Substitutions in a nanobody directed at barrier-to-autointegration factor 1

The target was barrier-to-autointegration factor 1 from Rhabditida, possibly a single domain of it: MSTSVKHREFIGEPMGDKEVTAIAGIGETYGKKLAEKGYDKAYVLLGQFLLLKKDQEIFIDWLKEEVGVSAQHGKNAAACLHEWTEQYM

The starting binder was a 123-residue nanobody: QVQLQESGGGLVQAGGSLRLSCTTSGLEFILLFVSWFRQAPGEEREFVGAILDENGRTDYADSVKGRFTISRDNAKNTFYLQMNSLKTEDTAVYYCAAMVLPISGGYIVEEYWGQGTQVTVSS

The two are predicted to dock like this:
Amino acid sequence: MSTSVKHREFIGEPMGDKEVTAIAGIGETYGKKLAEKGYDKAYVLLGQFLLLKKDQEIFIDWLKEEVGVSAQHGKNAAACLHEWTEQYM
Amino acid sequence: QVQLQESGGGLVQAGGSLRLSCTTSGLEFILLFVSWFRQAPGEEREFVGAILDENGRTDYADSVKGRFTISRDNAKNTFYLQMNSLKTEDTAVYYCAAMVLPISGGYIVEEYWGQGTQVTVSS
């Protein structure tokens, strides 16, 4: 199973102050909704993922509840953040 | 380096209240969240709650929901744990911890801990 270019680009470097839309699975529509709820930077969403103890299923459900992120986009975001943490934690 | 200092612990009767403080300091970093933990003698360290710095969202362990509240001051240097309706089982050393991304020198996530403050709840 291959990963997207966006996924590989995200996990290949430190997060910095990148927009939340840099995370695979989070496009402009979901990114805008997340930003309206105070998750405008990738590191804020990383913080939420870490607070959920890197539990991908809980994080996917949380994304659906908060902003209506589809299951597949939520899976992509969770995998992206998880793999990032394996590089930078 | 990020440094954390807890204060505000002490002796209080059951049903009472205490407010703990966690003062953060250090050079340039992105603060992801601050967590509170506690540890009673002979027990493992237990998550109490956390606050995301950027948006103020909080999460709490079931055992403290409705009784404990985490907040931050205007300067964003100090985090508080307001503990109400205290029970003897809340007796523990309370620690604050910060999850950070240092701005200088790299963006590896780092975790820093305070030294703890004792809370004793008497019946």

The site centred on a helical stretch of the target, from Tyr43 to Leu52, with Pro14, Tyr39, Lys53, Trp62, Trp84 and Tyr88 around it. The binder's CDR1 lay against target Tyr43, Gly47, Leu50 and Leu51, its CDR2 reached toward Tyr39, Val44 and Gln48, and its CDR3 covered Pro14, Trp84 and Tyr88. Numbering ran sequentially along each chain, without an antibody scheme.

All structures and binding effects were predicted rather than measured, and they may be mistaken. Each design was made from the incumbent, the best design up to that point, and compared with it.

Design 1. Introduced into the binder, I30N/L32V gave a predicted affinity that was severely compromised. Both original CDR1 side chains had rested on target Tyr43, and the variant could not be placed reliably. A polar asparagine and a shorter valine probably covered that ring poorly.

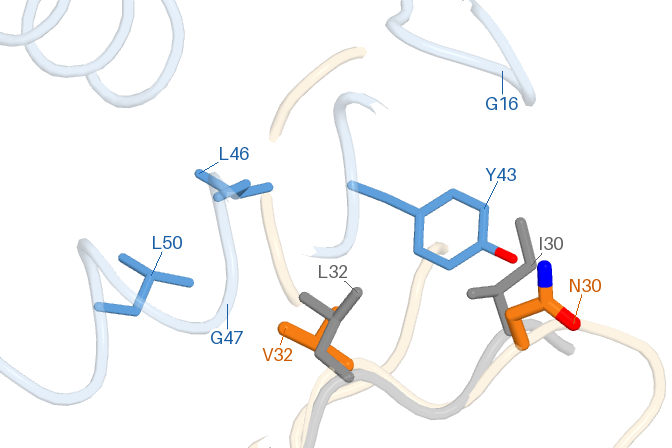
I30N/L32V laid onto the earlier pose near target Tyr43 and Gly47, with old side chains gray, new ones orange and target residues blue. Only one of the repeated predictions is pictured each time, with dashes for its possible hydrogen bonds; the discussion ignores those that don't recur across predictions.

Design 2. When F33W/V109L was introduced, the modelled complex was far weaker. Binder Phe33 had lain against target Gly47, Leu50 and Leu51, while Val109 met target Trp84 and Met89 and made a backbone hydrogen bond with Tyr88. No dependable pose emerged, perhaps because one or both sites lacked room for a larger residue.

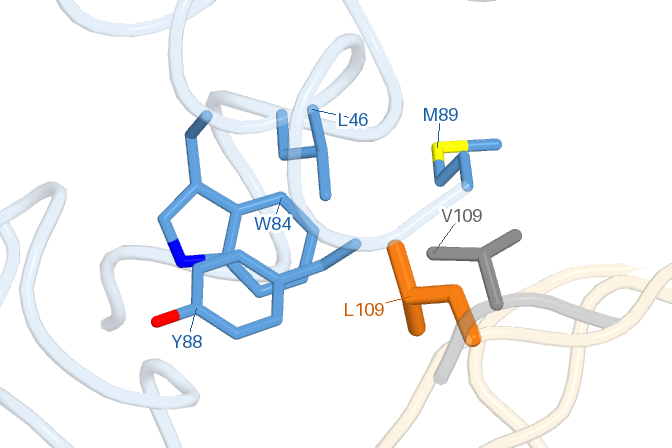
V109L beside target Trp84, Tyr88 and Met89.

Design 3. Benchmarked against the incumbent, A50L/E54I ranked much lower for predicted binding. Binder Ala50 had grazed target Leu51, and Glu54 had sat on target Val44, near the like charge of Asp40. Isoleucine removed that charge, but the complex became uncertain, and bulk at either position could have been responsible.

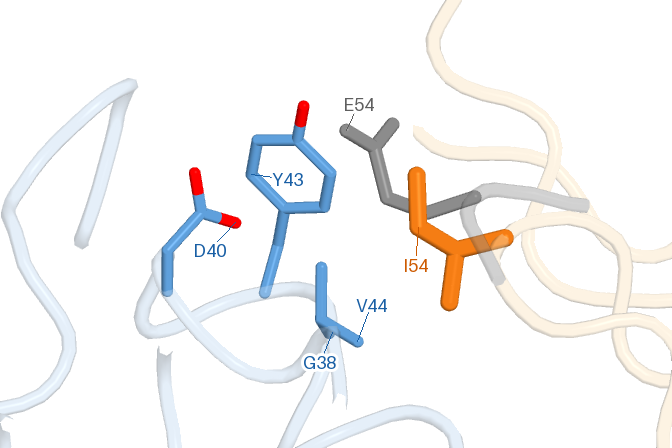
E54I near target Asp40 and Val44.

Design 4. For F33L/L52Y, we expected weaker binding than the incumbent's. Binder Leu33 kept target Leu50 and Leu51 but lost Gly47, whose exposed backbone may better suit a flat ring. Binder Tyr52 retained the leucine's contacts with target Gln48 and Leu51, adding Tyr39, Gly47 and a hydrogen bond to the Val44 backbone. Even with a new salt bridge from binder Asp59 to target Lys53, the added contacts brought no net gain.

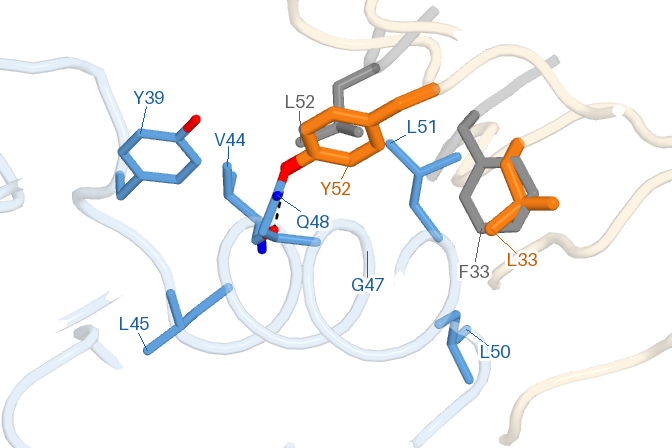
F33L/L52Y among target Tyr39, Val44, Gly47, Leu50 and Leu51.

Design 5. The predicted binding verdict on L32F/L101M/Y107A was a sharp worsening. Binder Leu32 had leaned on target Tyr43, Leu101 had brushed Tyr43 and Trp84, and Tyr107 had covered target Pro14 and Gly16. The variant's position was unresolved. Losing the ring over the proline was one plausible cause.

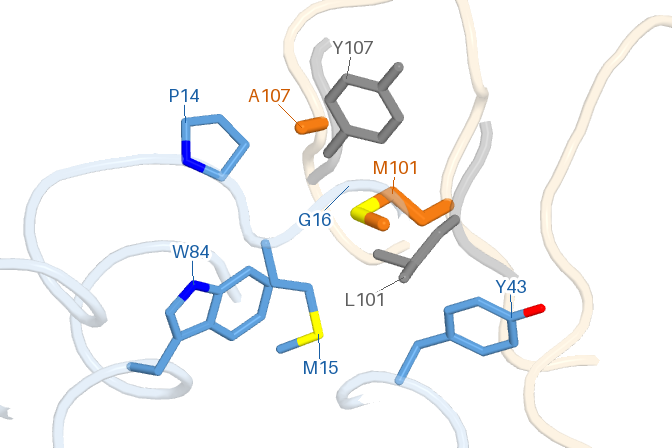
L101M and Y107A near target Pro14, Gly16, Tyr43 and Trp84.

Design 6. Introducing L52K/Y107S greatly reduced the computed affinity, and left no trustworthy pose. Lysine put a charge where the binder's leucine had met target Gln48 and Leu51, and serine removed the ring from target Pro14. Either could have cost nonpolar contact.

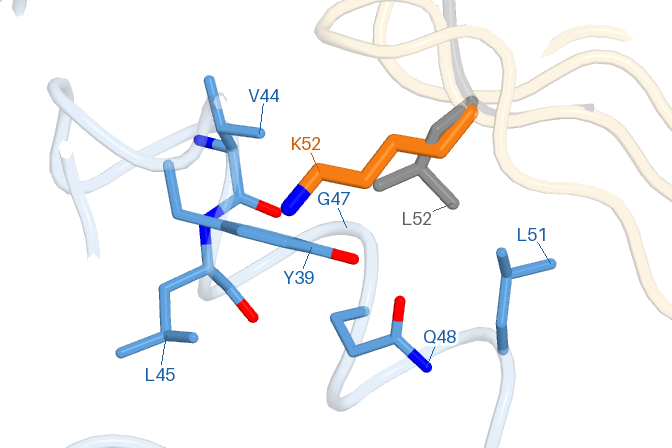
L52K laid onto the earlier pose, near target Gln48 and Leu51.

Design 7. With D59N introduced, the predicted complex was essentially no different in strength. Binder Asp59 had no persistent partner, and asparagine only skimmed target Leu51 and Leu52. The charge seemed dispensable here, and the starting design remained the incumbent.

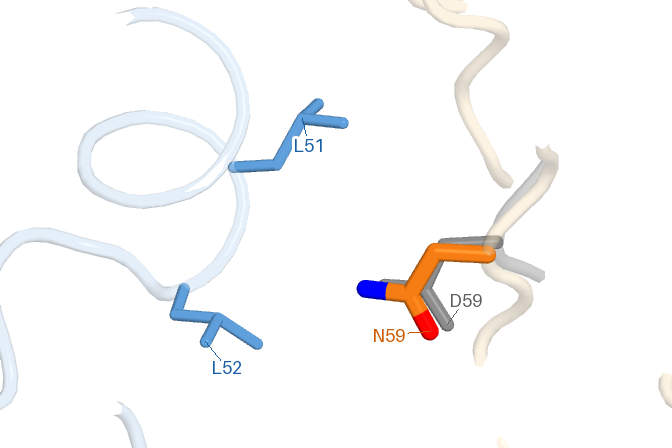
D59N beside target Leu51 and Leu52.

Design 8. Set against the incumbent, I30E/A50S ranked far lower for predicted binding. No convincing arrangement replaced the contacts of binder Ile30 with target Tyr43 and, faintly, Ala50 with target Leu51. As in design 1, position 30 had turned polar, though again alongside another substitution.

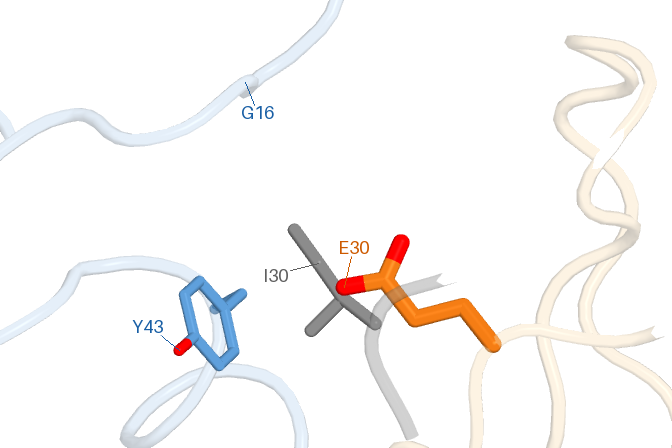
I30E near target Gly16 and Tyr43.

Design 9. For L52F/E54D, binding was expected to be much weaker, and the docking was ambiguous. Phenylalanine enlarged the binder residue facing target Gln48 and Leu51, while aspartate preserved the negative charge that had lain near target Asp40. Crowding or repulsion might have contributed.

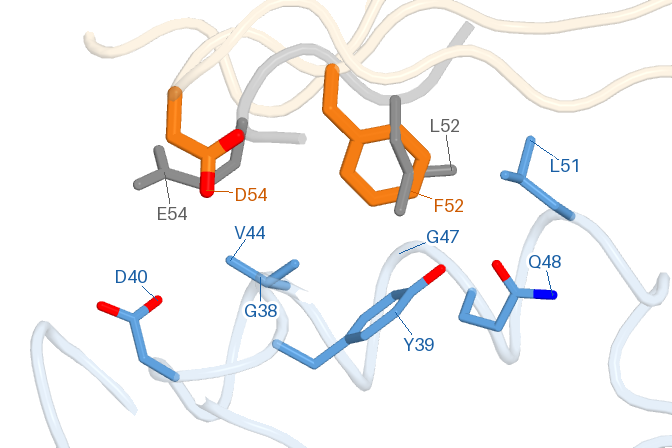
L52F/E54D near target Asp40, Val44, Gln48 and Leu51.

Design 10. The computed verdict on E54F/M99V/I108P was much poorer binding, without a well-defined complex. Binder Glu54 had met target Val44, whereas Met99 and Ile108 had only brushed target Leu50 and Tyr88, respectively. Phenylalanine may have been too large, or proline may have distorted the backbone beside binder Val109.

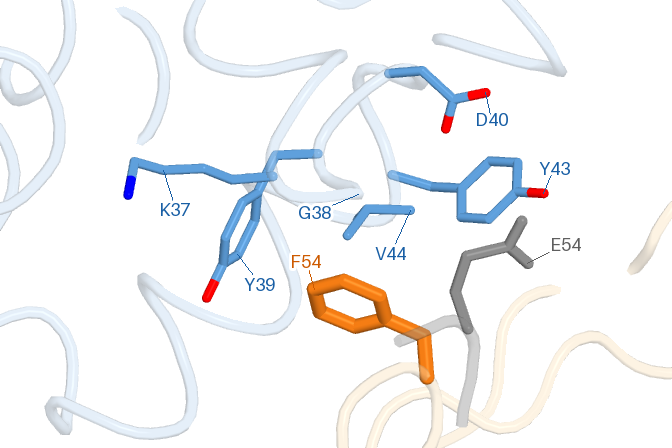
E54F near target Tyr39, Asp40 and Val44.

Design 11. Introduced into the binder, V34Y/R57Y/I108R gave an improved predicted affinity and became the incumbent. Binder Arg57 had made a salt bridge with target Glu66 and a hydrogen bond with Tyr39, but lay near the positive Lys37. Tyrosine instead settled against target Gln48, Leu51 and Trp62, and binder Asn55 now hydrogen bonded to target Tyr39 and the Lys37 backbone. Binder Tyr34 had no lasting contact, and Arg108 touched the target only lightly. Position 57 offered the likeliest explanation, although it was not isolated.

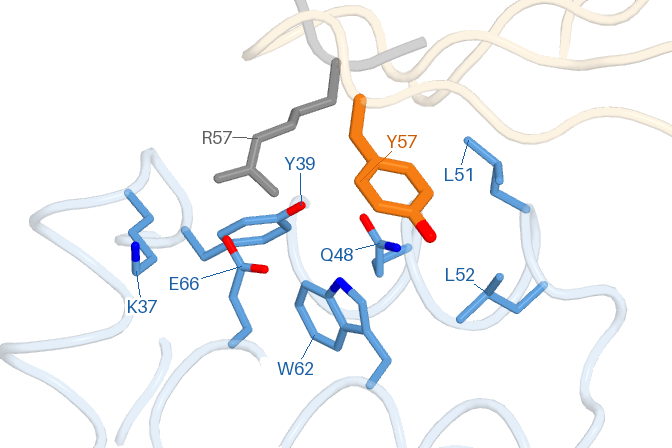
R57Y among target Lys37, Gln48, Leu51, Trp62 and Glu66.

Design 12. When I51L/Y57R was introduced, the modelled complex was far weaker and its geometry uncertain. Binder Ile51 had scarcely met target Leu51, whereas Tyr57 had held a substantial patch. The result fitted a preference for tyrosine, but arginine had supported a pose at the start, so the other substitution may also have mattered.

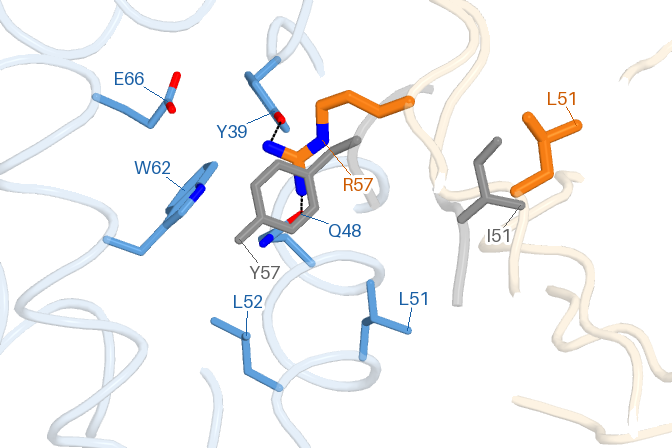
I51L/Y57R near target Gln48, Leu51, Trp62 and Glu66.

Design 13. Benchmarked against the incumbent, Y57F/R108Y ranked much lower for predicted binding. Binder Phe57 kept target Gln48 and Leu51 but no longer reached Trp62, and binder Leu52 slipped off target Leu51. Binder Tyr108 gained a firmer contact with target Tyr88. The missing hydroxyl at 57 may have mattered, as may the lost charge at 108.

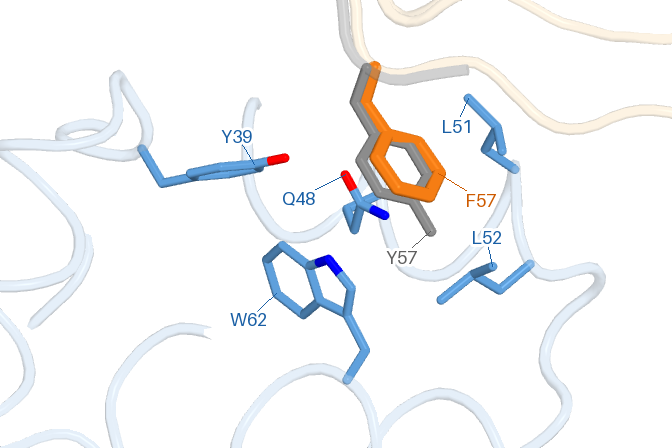
Y57F beside target Gln48, Leu51 and Trp62.

Design 14. For E54A/Y107W, we expected stronger binding than the incumbent's, and both substitutions were carried forward. Binder Ala54 kept target Val44 while removing the negative charge near Asp40. Trp107 lay on target Pro14, as tyrosine had, but offered a broader ring. Binder Arg108 also gained a hydrogen bond to the target's Gln87 backbone. Relieved repulsion and better coverage of the proline were both plausible.

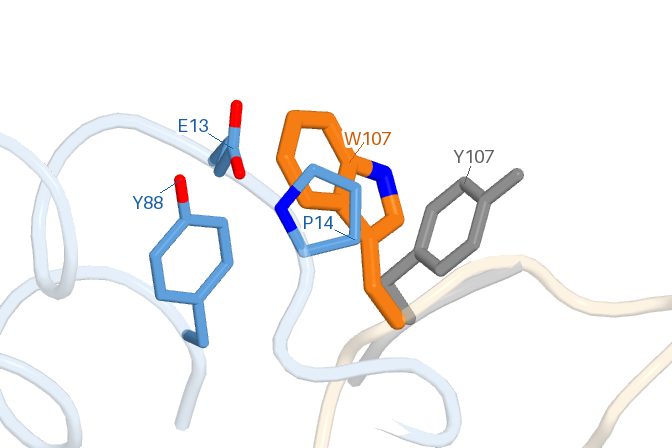
Y107W near target Glu13, Pro14 and Tyr88.

Design 15. The predicted verdict on F33W/M99L/R108E was a steep decline in binding. Binder Trp33 kept only target Leu51, losing Gly47 and Leu50, although Leu99 now met target Leu50. Binder Glu108 lacked arginine's hydrogen bond to target Gln87, and binder residues 50 and 52 lost their hold on target Leu51. Together with design 2, this suggested that tryptophan fitted position 33 poorly.

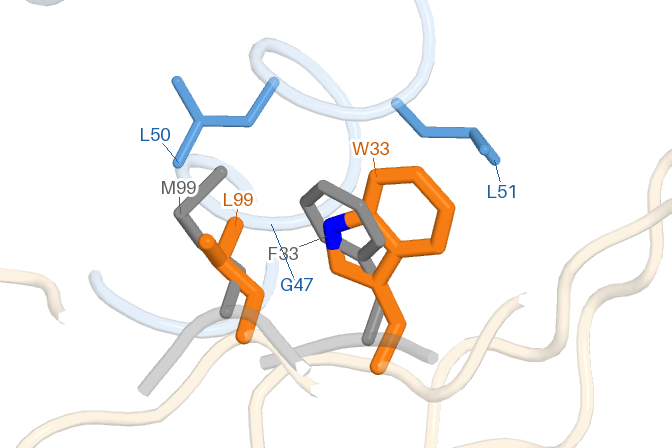
F33W and M99L against target Gly47, Leu50 and Leu51.

Design 16. Introducing E110R left the computed affinity about the same, and the incumbent stayed. Neither side chain engaged the target consistently, which probably explained the tolerance of a charge reversal. Binder Leu101 gained contact with target Tyr43, without evident benefit.

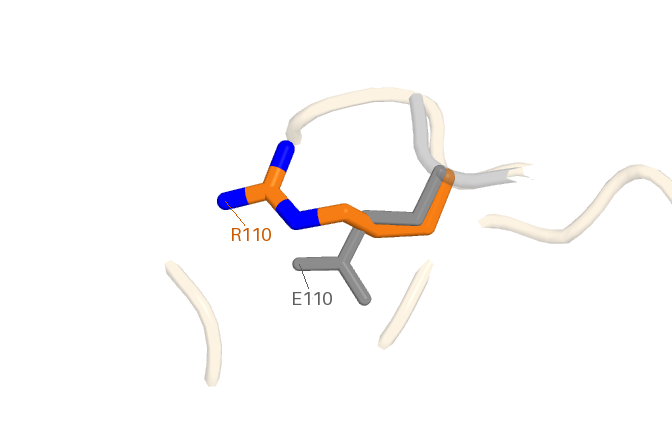
E110R, with no target residue near enough to be drawn.

Design 17. When A54G/L101F/V109T was introduced, the predicted complex was much weaker. Binder Gly54 lost target Val44. Thr109 kept only target Met89, giving up Leu50, Trp84 and the backbone hydrogen bond with Tyr88; threonine resembles valine in shape, but its hydroxyl probably suited this nonpolar patch badly. Binder Phe101 reached target Met15, Tyr43 and Trp84 without rescuing the design.

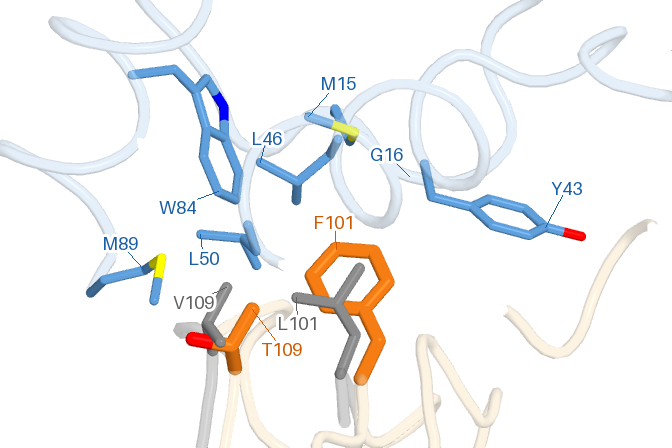
L101F and V109T among target Met15, Tyr43, Leu50, Trp84 and Met89.

Design 18. Compared with the incumbent, A54G/W107Y/R108I ranked lower for predicted binding. Binder Gly54 again lost target Val44, Tyr107 stayed on target Pro14, and Ile108 gave up the hydrogen bond to target Gln87. A salt bridge between binder Asp59 and target Lys53 also disappeared. The decline could not be assigned to one substitution.

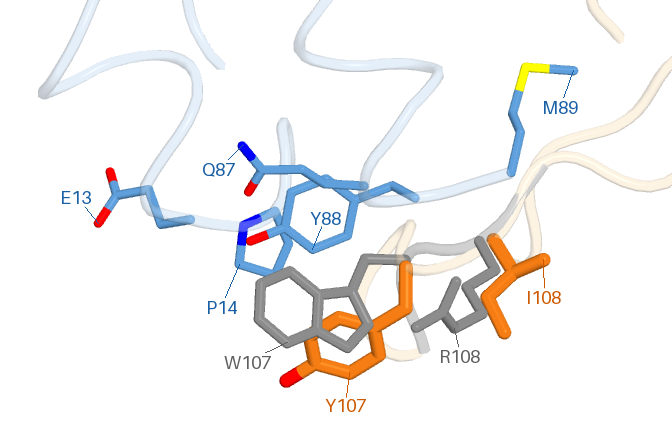
W107Y and R108I near target Pro14, Gln87 and Tyr88.

Design 19. For P102D, binding was expected to be stronger, and it became the incumbent. Neither proline nor aspartate had a stable target partner. Binder Leu101 gained contact with target Tyr43, but it had done so in design 16 too, so the contacts did not explain the improvement. A change in CDR3 flexibility was one possibility.

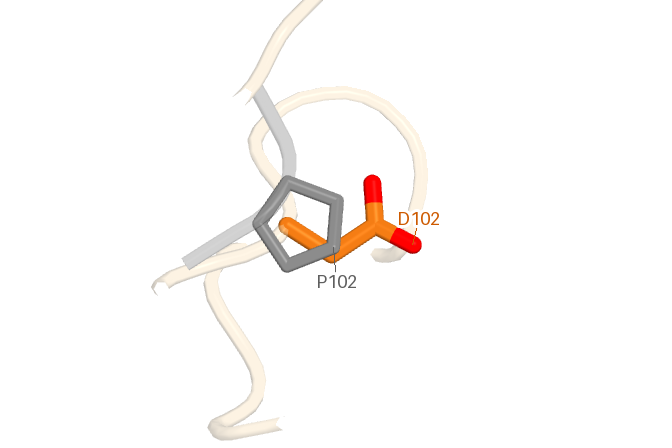
P102D, with no target residue close enough to appear.

Design 19 was the best overall, carrying V34Y/E54A/R57Y/P102D/Y107W/I108R. It had a confidently modelled interface and was predicted to bind far better than the starting nanobody.

Its sequence was: QVQLQESGGGLVQAGGSLRLSCTTSGLEFILLFYSWFRQAPGEEREFVGAILDANGYTDYADSVKGRFTISRDNAKNTFYLQMNSLKTEDTAVYYCAAMVLDISGGWRVEEYWGQGTQVTVSS

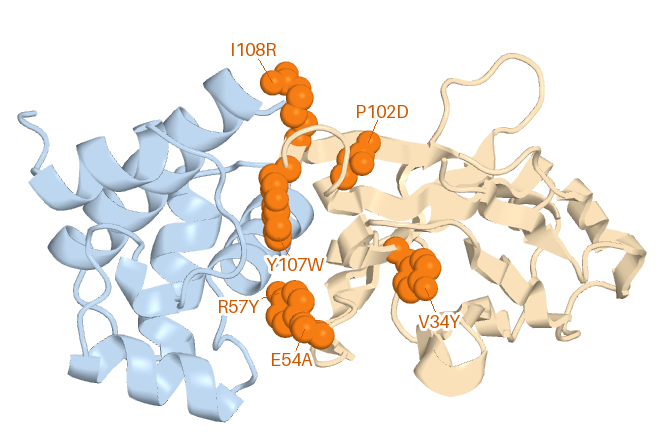
The whole final complex, with the target pale blue, the binder pale orange and the side chains that differ from the start as orange spheres.

What the predictions favored was a closely fitted, mainly nonpolar cover for the target's helix. On the binder, that meant Ile30 and Leu32 over target Tyr43, Phe33 over target Gly47 and Leu50, and Leu52 against target Leu51. They favored a small, uncharged Ala54 by target Val44 and Asp40, and Tyr57 reaching target Trp62. In CDR3, they favored a broad aromatic at 107 over target Pro14, Arg108 bonding to the target's backbone, nonpolar Val109 against target Trp84, and aspartate over proline at 102.

The things to avoid were polar residues at binder positions 30 and 109, tryptophan or leucine at 33, rings or charge at 52, bulk, acid or glycine at 54, and small residues at 107. Those warnings came from combined substitutions and so remained inferences. Extra contacts alone were a poor guide when established ones were lost.